# Shaping a minibinder against an alpha/beta hydrolase fold protein

The target, an alpha/beta hydrolase fold protein from Desulfobacterales, possibly a single domain of it: MKKIPLVLVPGLLCDEALWEYQISALDHISIGLITDRHMHYDSIGQIAESIVAAAPPRFALAGLSMGGYIALEIYRKYSERVDRLALLDTSARAESRKQTERRNNLMALSRQDKFNDVVELLWPLLVDSSRRDDKVLKHKIVSMAHRVGPKVFVRQQHAIIHRLDQLPHLPKIACPAIVVCGENDQITPVACSEEMTAYIHGAKKVILPGCGHMSTIEKPDKVTQILQEWLAPQS

The starting binder, 75 residues long: DDDDDDDDDDDERRRRRAQKKYEEEEEEQDALLDAALKALLIRFIRNGSSISLGVLLRILRQIEDDERERRRRRR

Here is the predicted structure of the unmutated complex.
């Protein structure tokens, strides 16, 4: 049985730990690669080009949050390379003026040596409210953000701020697509996923009960099951 | 412009409803994040944290302006 190449794209302040459970659990059906290219450029377009240049000729593509912005850009420019698309806890829109102001404020705080405080501010918004006292989960997410660090944070924010509006391109998605979102995602709420599925013909939508923004870590078994089904041959 | 007898009317209505819901939830998200940021800045003042007063006051003013604009839109 030939394994499917699978490219996994992390989000803002995320590294391979975001996808580590899935890449291991899906090893029997996929050849997984968790990119780190999302850390090295301040442009979604440049990140997309770098990922595709290092990828196999054809691959399944999954992205979470900022990784979803990147996945949509990859599809828009290189759709012939993408066999299947999974969009997790993300949005297809460009930034609003208010969203950009907020990002600029967080970057200004980071430049005042308040990066640790920015991470602590974000933490309770990243997970379902029932998990806010989960010290193991907090340690995993917060330590990942610190490994990424304040310099990469600013670079990623610039990429996010200037991203293309992908909404007009969604109807052109012709590969098997799935849209997954935590029910209580307070960063990219469910309405973002509902909007994307209204534009992507034939896309499956999965809303995860009791789950926030960090679905791959909050519900690792369920997300893995969803991705395994999404990778299965169509009949 | 008024030739909306097309077969795509249902798609456009569905997309318009999704867009409206998105905008409503975006406003709720903005309010939540602004409140969290405001609370953090107040803690910096209370604790005497080393942060530029100019930066702090600019951010607080932006948050207050956004809150005022949001209240006007809900009417």
């Amino acid at each position: 049985m030939k394994k499917i190449p699978l490219v996994l794209v992390p989000g803002l302040l995320c590294d391979e730990a975001l996808w580590e459970y899935q890449i291991s659990a899906l090893d029997h059906i996929s050849i997984g690669l968790i990119t780190d290219r999302h850390m090295h450029y301040d442009s979604i377009g440049q990140i997309a080009e770098s990922i595709v240049a290092a990828a196999p000729p054809r691959f399944a593509l999954a992205g979470l949050s900022m990784g979803g912005y990147i996945a949509l850009e990859i599809y828009r420019k290189y759709s012939e390379r993408v066999d299947r698309l999974a969009l997790l806890d993300t949005s297809a829109r460009a930034e609003s003026r208010k969203q950009t102001e907020r990002r600029n404020n967080l970057m200004a705080l980071s430049r005042q040596d308040k990066f640790n405080d920015v991470v602590e501010l974000l933490w309770p918004l990243l997970v379902d409210s029932s998990r806010r006292d989960d010290k193991v989960l907090k340690h995993k997410i917060v330590s990942m953000a610190h490994r990424v660090g304040p310099k990469v944070f600013v670079r990623q924010q610039h990429a996010i701020i200037h991203r293309l509006d992908q909404l007009p391109h969604l109807p052109k998605i012709a590969c098997p697509a799935i849209v997954v979102c935590g029910e209580n995602d307070q960063i990219t709420p469910v309405a973002c996923s509902e909007e994307m599925t209204a534009y992507i013909h034939g896309a499956k939508k999965v809303i995860l009960p009791g789950c926030g923004h960090m679905s791959t870590i909050e519900k690792p078994d369920k997300v893995t099951q969803i991705l395994q089904e999404w990778l299965a041959p169509q009949s | 412009d008024d030739d909306d007898d097309d077969d795509d009317d249902d798609d456009e209505r569905r997309r318009r409803r999704a867009q409206k819901k998105y905008e409503e939830e975006e406003e709720e998200q903005d309010a939540l994040l602004d409140a969290a940021l405001k609370a953090l800045l107040i803690r910096f003042i209370r604790n005497g944290s080393s942060i530029s007063l100019g930066v702090l006051l600019r951010i607080l003013r932006q948050i207050e302006d956004d809150e005022r604009e949001r209240r006007r839109r809900r009417r």

The binder's first helix runs from target Ala198 and Tyr199, past the loop around Pro189, to Leu121 and Leu125. Its connecting loop and second helix follow the target helix spanning Lys98 to Gln112.

All structures and binding effects here come from computation, not from experiment. Each candidate is built from and compared with the incumbent, the best design so far.

## Along the first helix

The first candidate changes arginine 15 to tyrosine, leucine 32 to valine and alanine 36 to glutamine, and is predicted to impair binding. Tyrosine keeps contact with target Tyr199 but loses arginine's hydrogen bond to the Ala198 backbone. The shorter valine gives up target Gln186 and only grazes Leu125, which the new glutamine now meets. Lost packing may contribute.

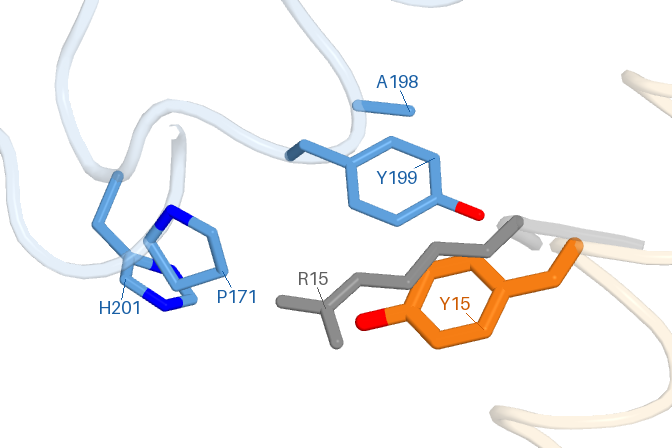
Arginine 15 to tyrosine near target Ala198 and Tyr199, with the old side chain gray, the new one orange and target residues blue. In every panel, a dashed line is a polar contact in that particular model; only those that persist from model to model count as bonds in the text.

Changing aspartate 30 to leucine and aspartate 34 to proline scores far below the incumbent. Binder Asp30 had formed a salt bridge with target Arg102, and Asp34 lay nearby. The candidate cannot be placed reliably, so its contacts are unknown. Removing charge beside an arginine could hurt, as could proline, which lacks the amide hydrogen that a helix needs.

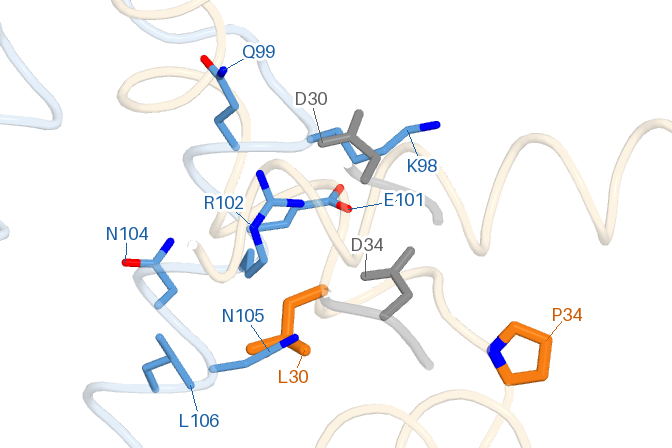
Aspartate 30 to leucine and aspartate 34 to proline, overlaid on the earlier pose near target Lys98 and Arg102.

Next come leucine 40 to isoleucine, serine 49 to glycine and glutamate 69 to tyrosine, a set the calculation strongly disfavors. Isoleucine still rests on target Asp117 and Leu121, while the other two positions make little contact before or after. Binder Tyr22 loses target Glu195 and binder Ile51 loses target Gln112, but the contacts hardly explain so large a drop.

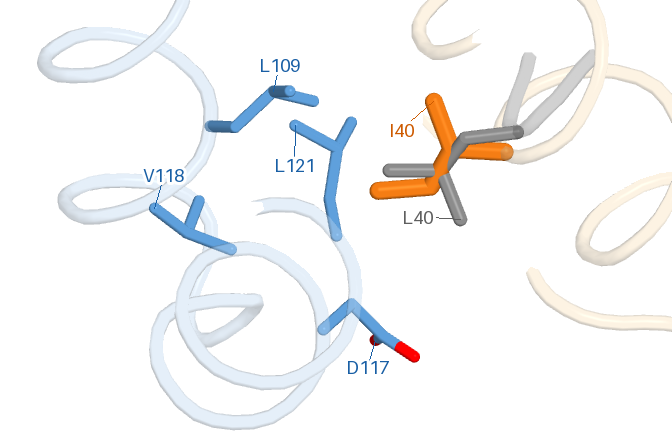
Leucine 40 to isoleucine beside target Asp117 and Leu121.

## The middle of the interface and its flanks

Replacing glutamate 26 with glutamine and valine 55 with leucine is predicted to improve binding. Position 26 trades a hydrogen bond with target Ser96 for one with Gln99. On the second helix, valine scarcely reached target Ala108 and Gln112, whereas the longer leucine settles against both, plausibly filling a gap. Either replacement could be responsible, and both enter the incumbent.

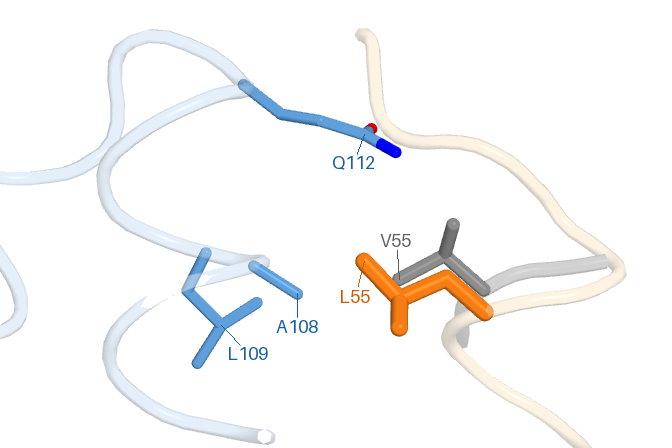
Valine 55 to leucine beside target Ala108, Leu109 and Gln112.

With aspartate 30 to glutamate, leucine 32 to glutamine and leucine 40 to phenylalanine, the design scores far below the incumbent. Glutamate keeps the charge yet loses the salt bridge to target Arg102, and polar glutamine abandons target Leu125. Phenylalanine retains leucine's partners, but binder Leu37 leaves target Leu121, perhaps displaced by the ring.

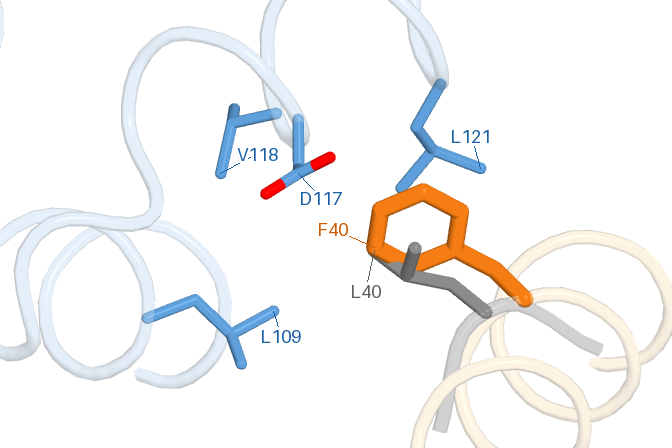
Leucine 40 to phenylalanine beside target Asp117 and Leu121.

Leucine 33 to proline with leucine 41 to alanine is predicted to impair binding severely. Proline still meets target Arg102 but no longer Leu125, and alanine cannot reach target Leu109. The likely costs are lost hydrophobic packing and a distorted helix.

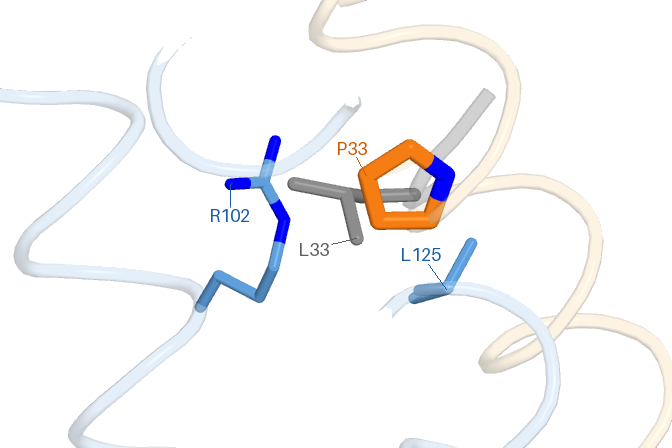
Leucine 33 to proline near target Arg102 and Leu125.

The calculation also strongly disfavors arginine 15 to serine, serine 52 to valine and glutamate 69 to aspartate. The small serine loses target Ala198 and merely brushes Tyr199. At position 52, the binder's backbone hydrogen bond to target Gln112 disappears, while position 69 has no stable partner either way. Widely separated anchors seem to loosen together.

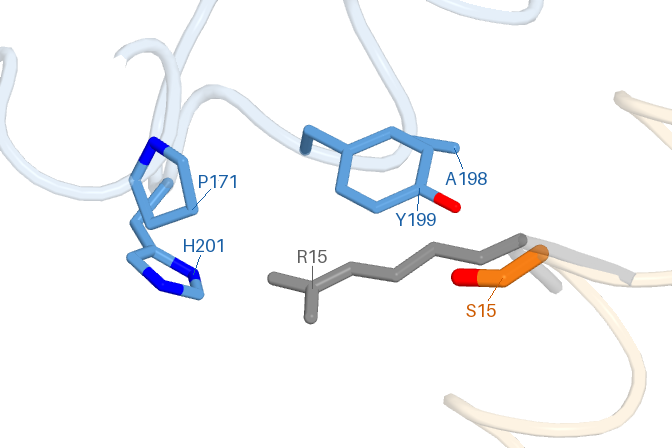
Arginine 15 to serine near target Ala198 and Tyr199.

Arginine 15 to tyrosine, glutamate 25 to glutamine and glutamine 29 to glycine together score about level with the incumbent, which stays. This time tyrosine lies against both target Ala198 and Tyr199. Glycine forfeits a hydrogen bond to the target Gln186 backbone, but binder Gln25 bonds to the backbone of target Val190 as well as Ala191. Gains may offset losses, and arginine 15 appears replaceable in this setting.

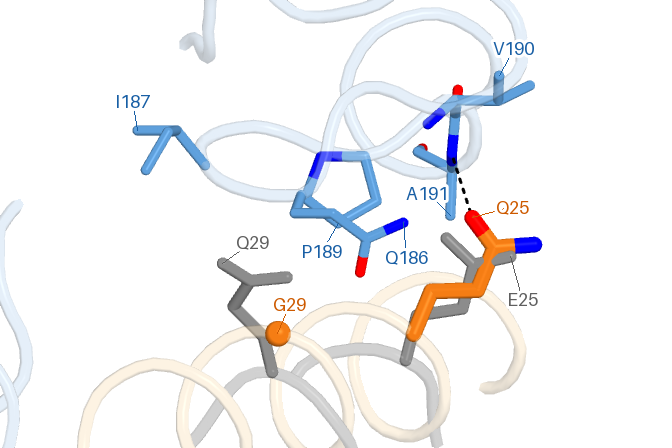
Glutamate 25 to glutamine and glutamine 29 to glycine along the target stretch from Gln186 to Ala191.

A candidate combining glutamine 26 to arginine, leucine 55 to arginine and isoleucine 59 to phenylalanine falls far below the incumbent in the calculation. Binder Arg26 loses the hydrogen bond to target Gln99, and binder Arg55 loses the snug fit against target Ala108 and Gln112. Phenylalanine adds target Ala108 to isoleucine's partners, Asn105 and Leu109. Long, charged side chains may suit this face poorly, as it already carries several positive charges.

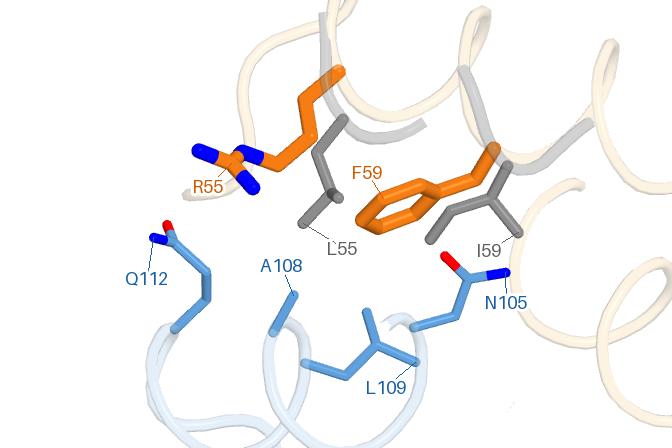
Isoleucine 59 to phenylalanine and leucine 55 to arginine beside target Asn105, Ala108, Leu109 and Gln112.

Glutamate 25 to alanine, serine 49 to aspartate and arginine 73 to glutamate leave predicted binding essentially unchanged, and are not kept. Alanine holds on to target Pro189 but loses the packing and hydrogen bond with Ala191, suggesting that this bond is dispensable. Position 49 still only skims target Lys114, and position 73 stays clear of the target.

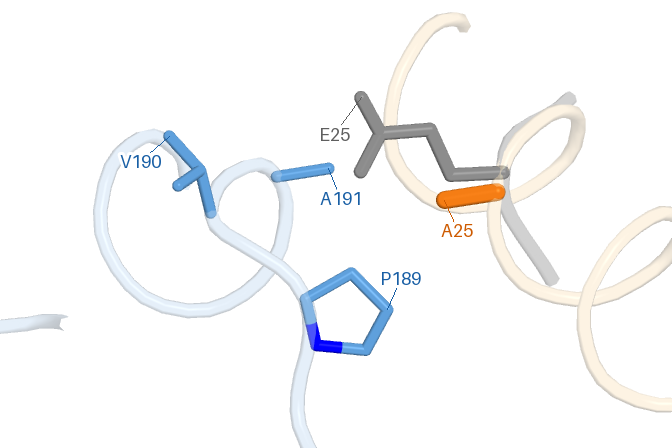
Glutamate 25 to alanine near target Pro189, Val190 and Ala191.

Glutamine 29 to histidine with leucine 40 to tyrosine is strongly disfavored by the calculation. Histidine keeps the bond to the target Gln186 backbone and adds packing on Pro189, while tyrosine gains a hydrogen bond to target Asp117. Binder Leu41 does lose target Leu109, but the contacts leave the drop largely unexplained. Extra contacts need not mean a better fit.

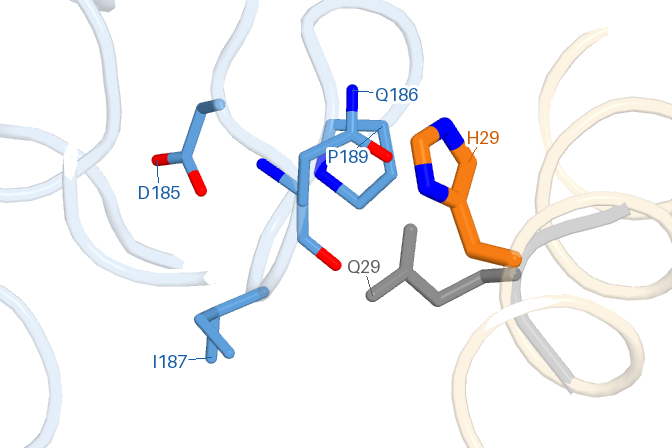
Glutamine 29 to histidine near target Gln186 and Pro189.

## The outer contacts and the target loop

Alanine 18 to phenylalanine, aspartate 30 to asparagine and serine 52 to lysine score about the same as the incumbent and are set aside. The ring spreads from target Glu195 onto Glu194, Ala198 and Tyr199, while binder Arg14 and Arg15 lose target Ala198. Asparagine holds target Arg102 by a hydrogen bond instead of a salt bridge, and lysine preserves the backbone bond to target Gln112. Keeping these links may matter more than keeping the original side chains.

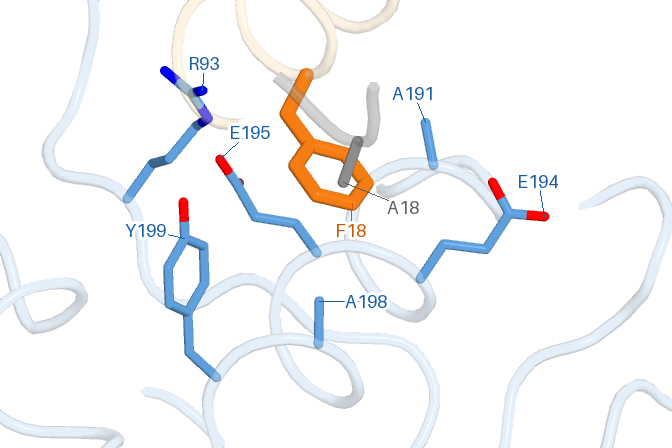
Alanine 18 to phenylalanine near target Glu194, Glu195, Ala198 and Tyr199.

Glutamine 26 to asparagine, leucine 40 to arginine and aspartate 66 to tryptophan are predicted to impair binding greatly. Locally they look reasonable: asparagine keeps the bond to target Gln99, arginine pairs with target Asp117, and tryptophan covers target Lys98 and Glu101, removing a like-charge encounter with the latter. However, binder Leu32 leaves target Leu125, and the bonds to target Gln112 and Gln186 vanish, suggesting a poorer overall fit.

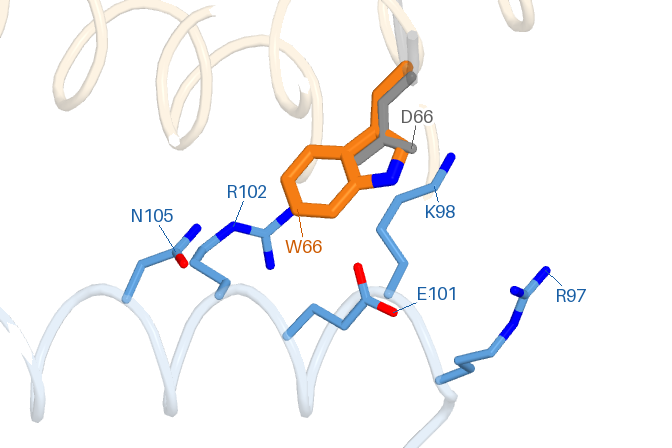
Aspartate 66 to tryptophan near target Lys98 and Glu101.

Leucine 32 to valine, leucine 40 to glutamate and arginine 73 to lysine score far below the incumbent, and the binder shifts. Glutamate leaves target Asp117 and Leu121 for Pro124, Leu125 and a salt bridge with Arg132, possibly repelled by Asp117. Valine moves from target Leu125 and Gln186 to Pro189, position 73 stays out of contact, and the hold on target Ala198 is lost.

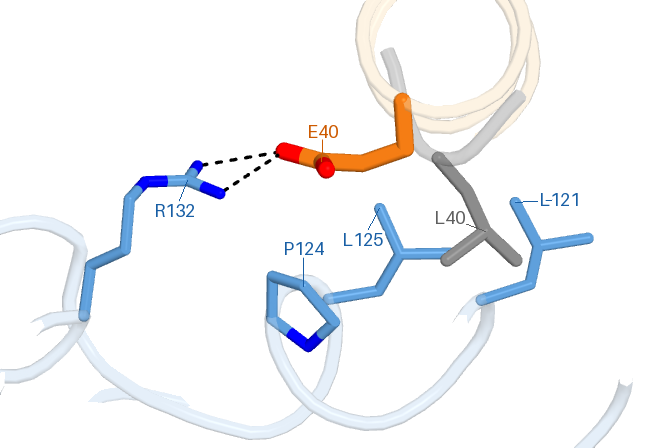
Leucine 40 to glutamate near target Leu125 and Arg132, with the old binder overlaid on the new pose.

Glutamate 25 to glutamine, glutamine 29 to alanine and glutamine 62 to phenylalanine are favored by the calculation and carried forward. Binder Gln25 keeps glutamate's contacts, and alanine exchanges the bond to target Gln186 for packing on Pro189. Phenylalanine gives up a hydrogen bond with target Asn105 to lie against Lys98, Glu101 and Arg102, whose carbon chains can support a ring. Binder Gln26 now bonds to the target Ile187 backbone instead of Gln99, and binder Asp34 meets target Arg102. The ring is a plausible contributor, though no candidate isolates it.

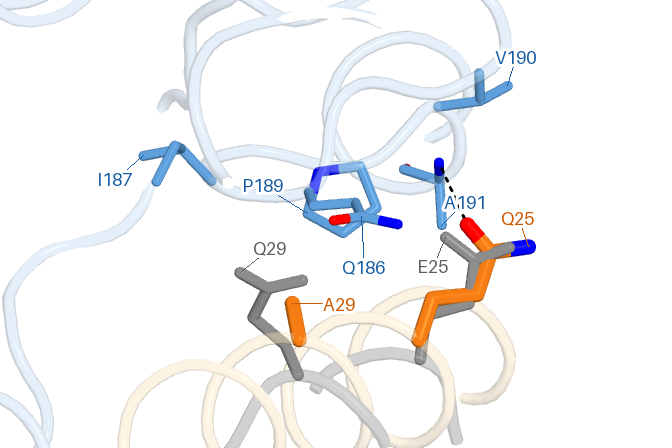
Glutamate 25 to glutamine and glutamine 29 to alanine along the target stretch from Gln186 to Ala191.

## What the target asks of a binder

The best design overall is this last incumbent: DDDDDDDDDDDERRRRRAQKKYEEQQEEADALLDAALKALLIRFIRNGSSISLGLLLRILRFIEDDERERRRRRR

It carries Gln25, Gln26, Ala29, Leu55 and Phe62, scores above the starting binder, and has a confidently modelled interface.

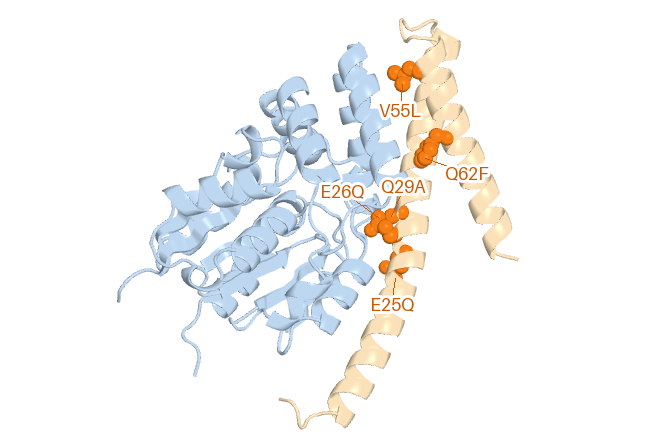
The final complex, with the target pale blue, the binder pale orange and side chains that differ from the start as orange spheres.

Because replacements came in groups, each preference is an inference. The predictions favor an unbroken first helix with leucines at binder positions 32, 33, 37 and 40, facing target Gln186, Leu125, Leu121 and Asp117. Every candidate that replaces Leu40 fares far worse, whether the substitute is branched, aromatic or charged. On the second helix, they favor hydrophobic side chains at 55 and 59 against target Ala108 and Leu109, and an aromatic ring at 62.

Among polar contacts, the predictions favor aspartate, or possibly asparagine, at binder position 30 for target Arg102, and a backbone bond from position 52 to target Gln112. Glutamines at 25 and 26 and a small residue at 29 suit the target loop, while a large side chain at 15 covers target Ala198 and Tyr199. The calculations argue against prolines within the first helix, shortened or polar substitutes for its leucines, and arginines at 26 and 55 together.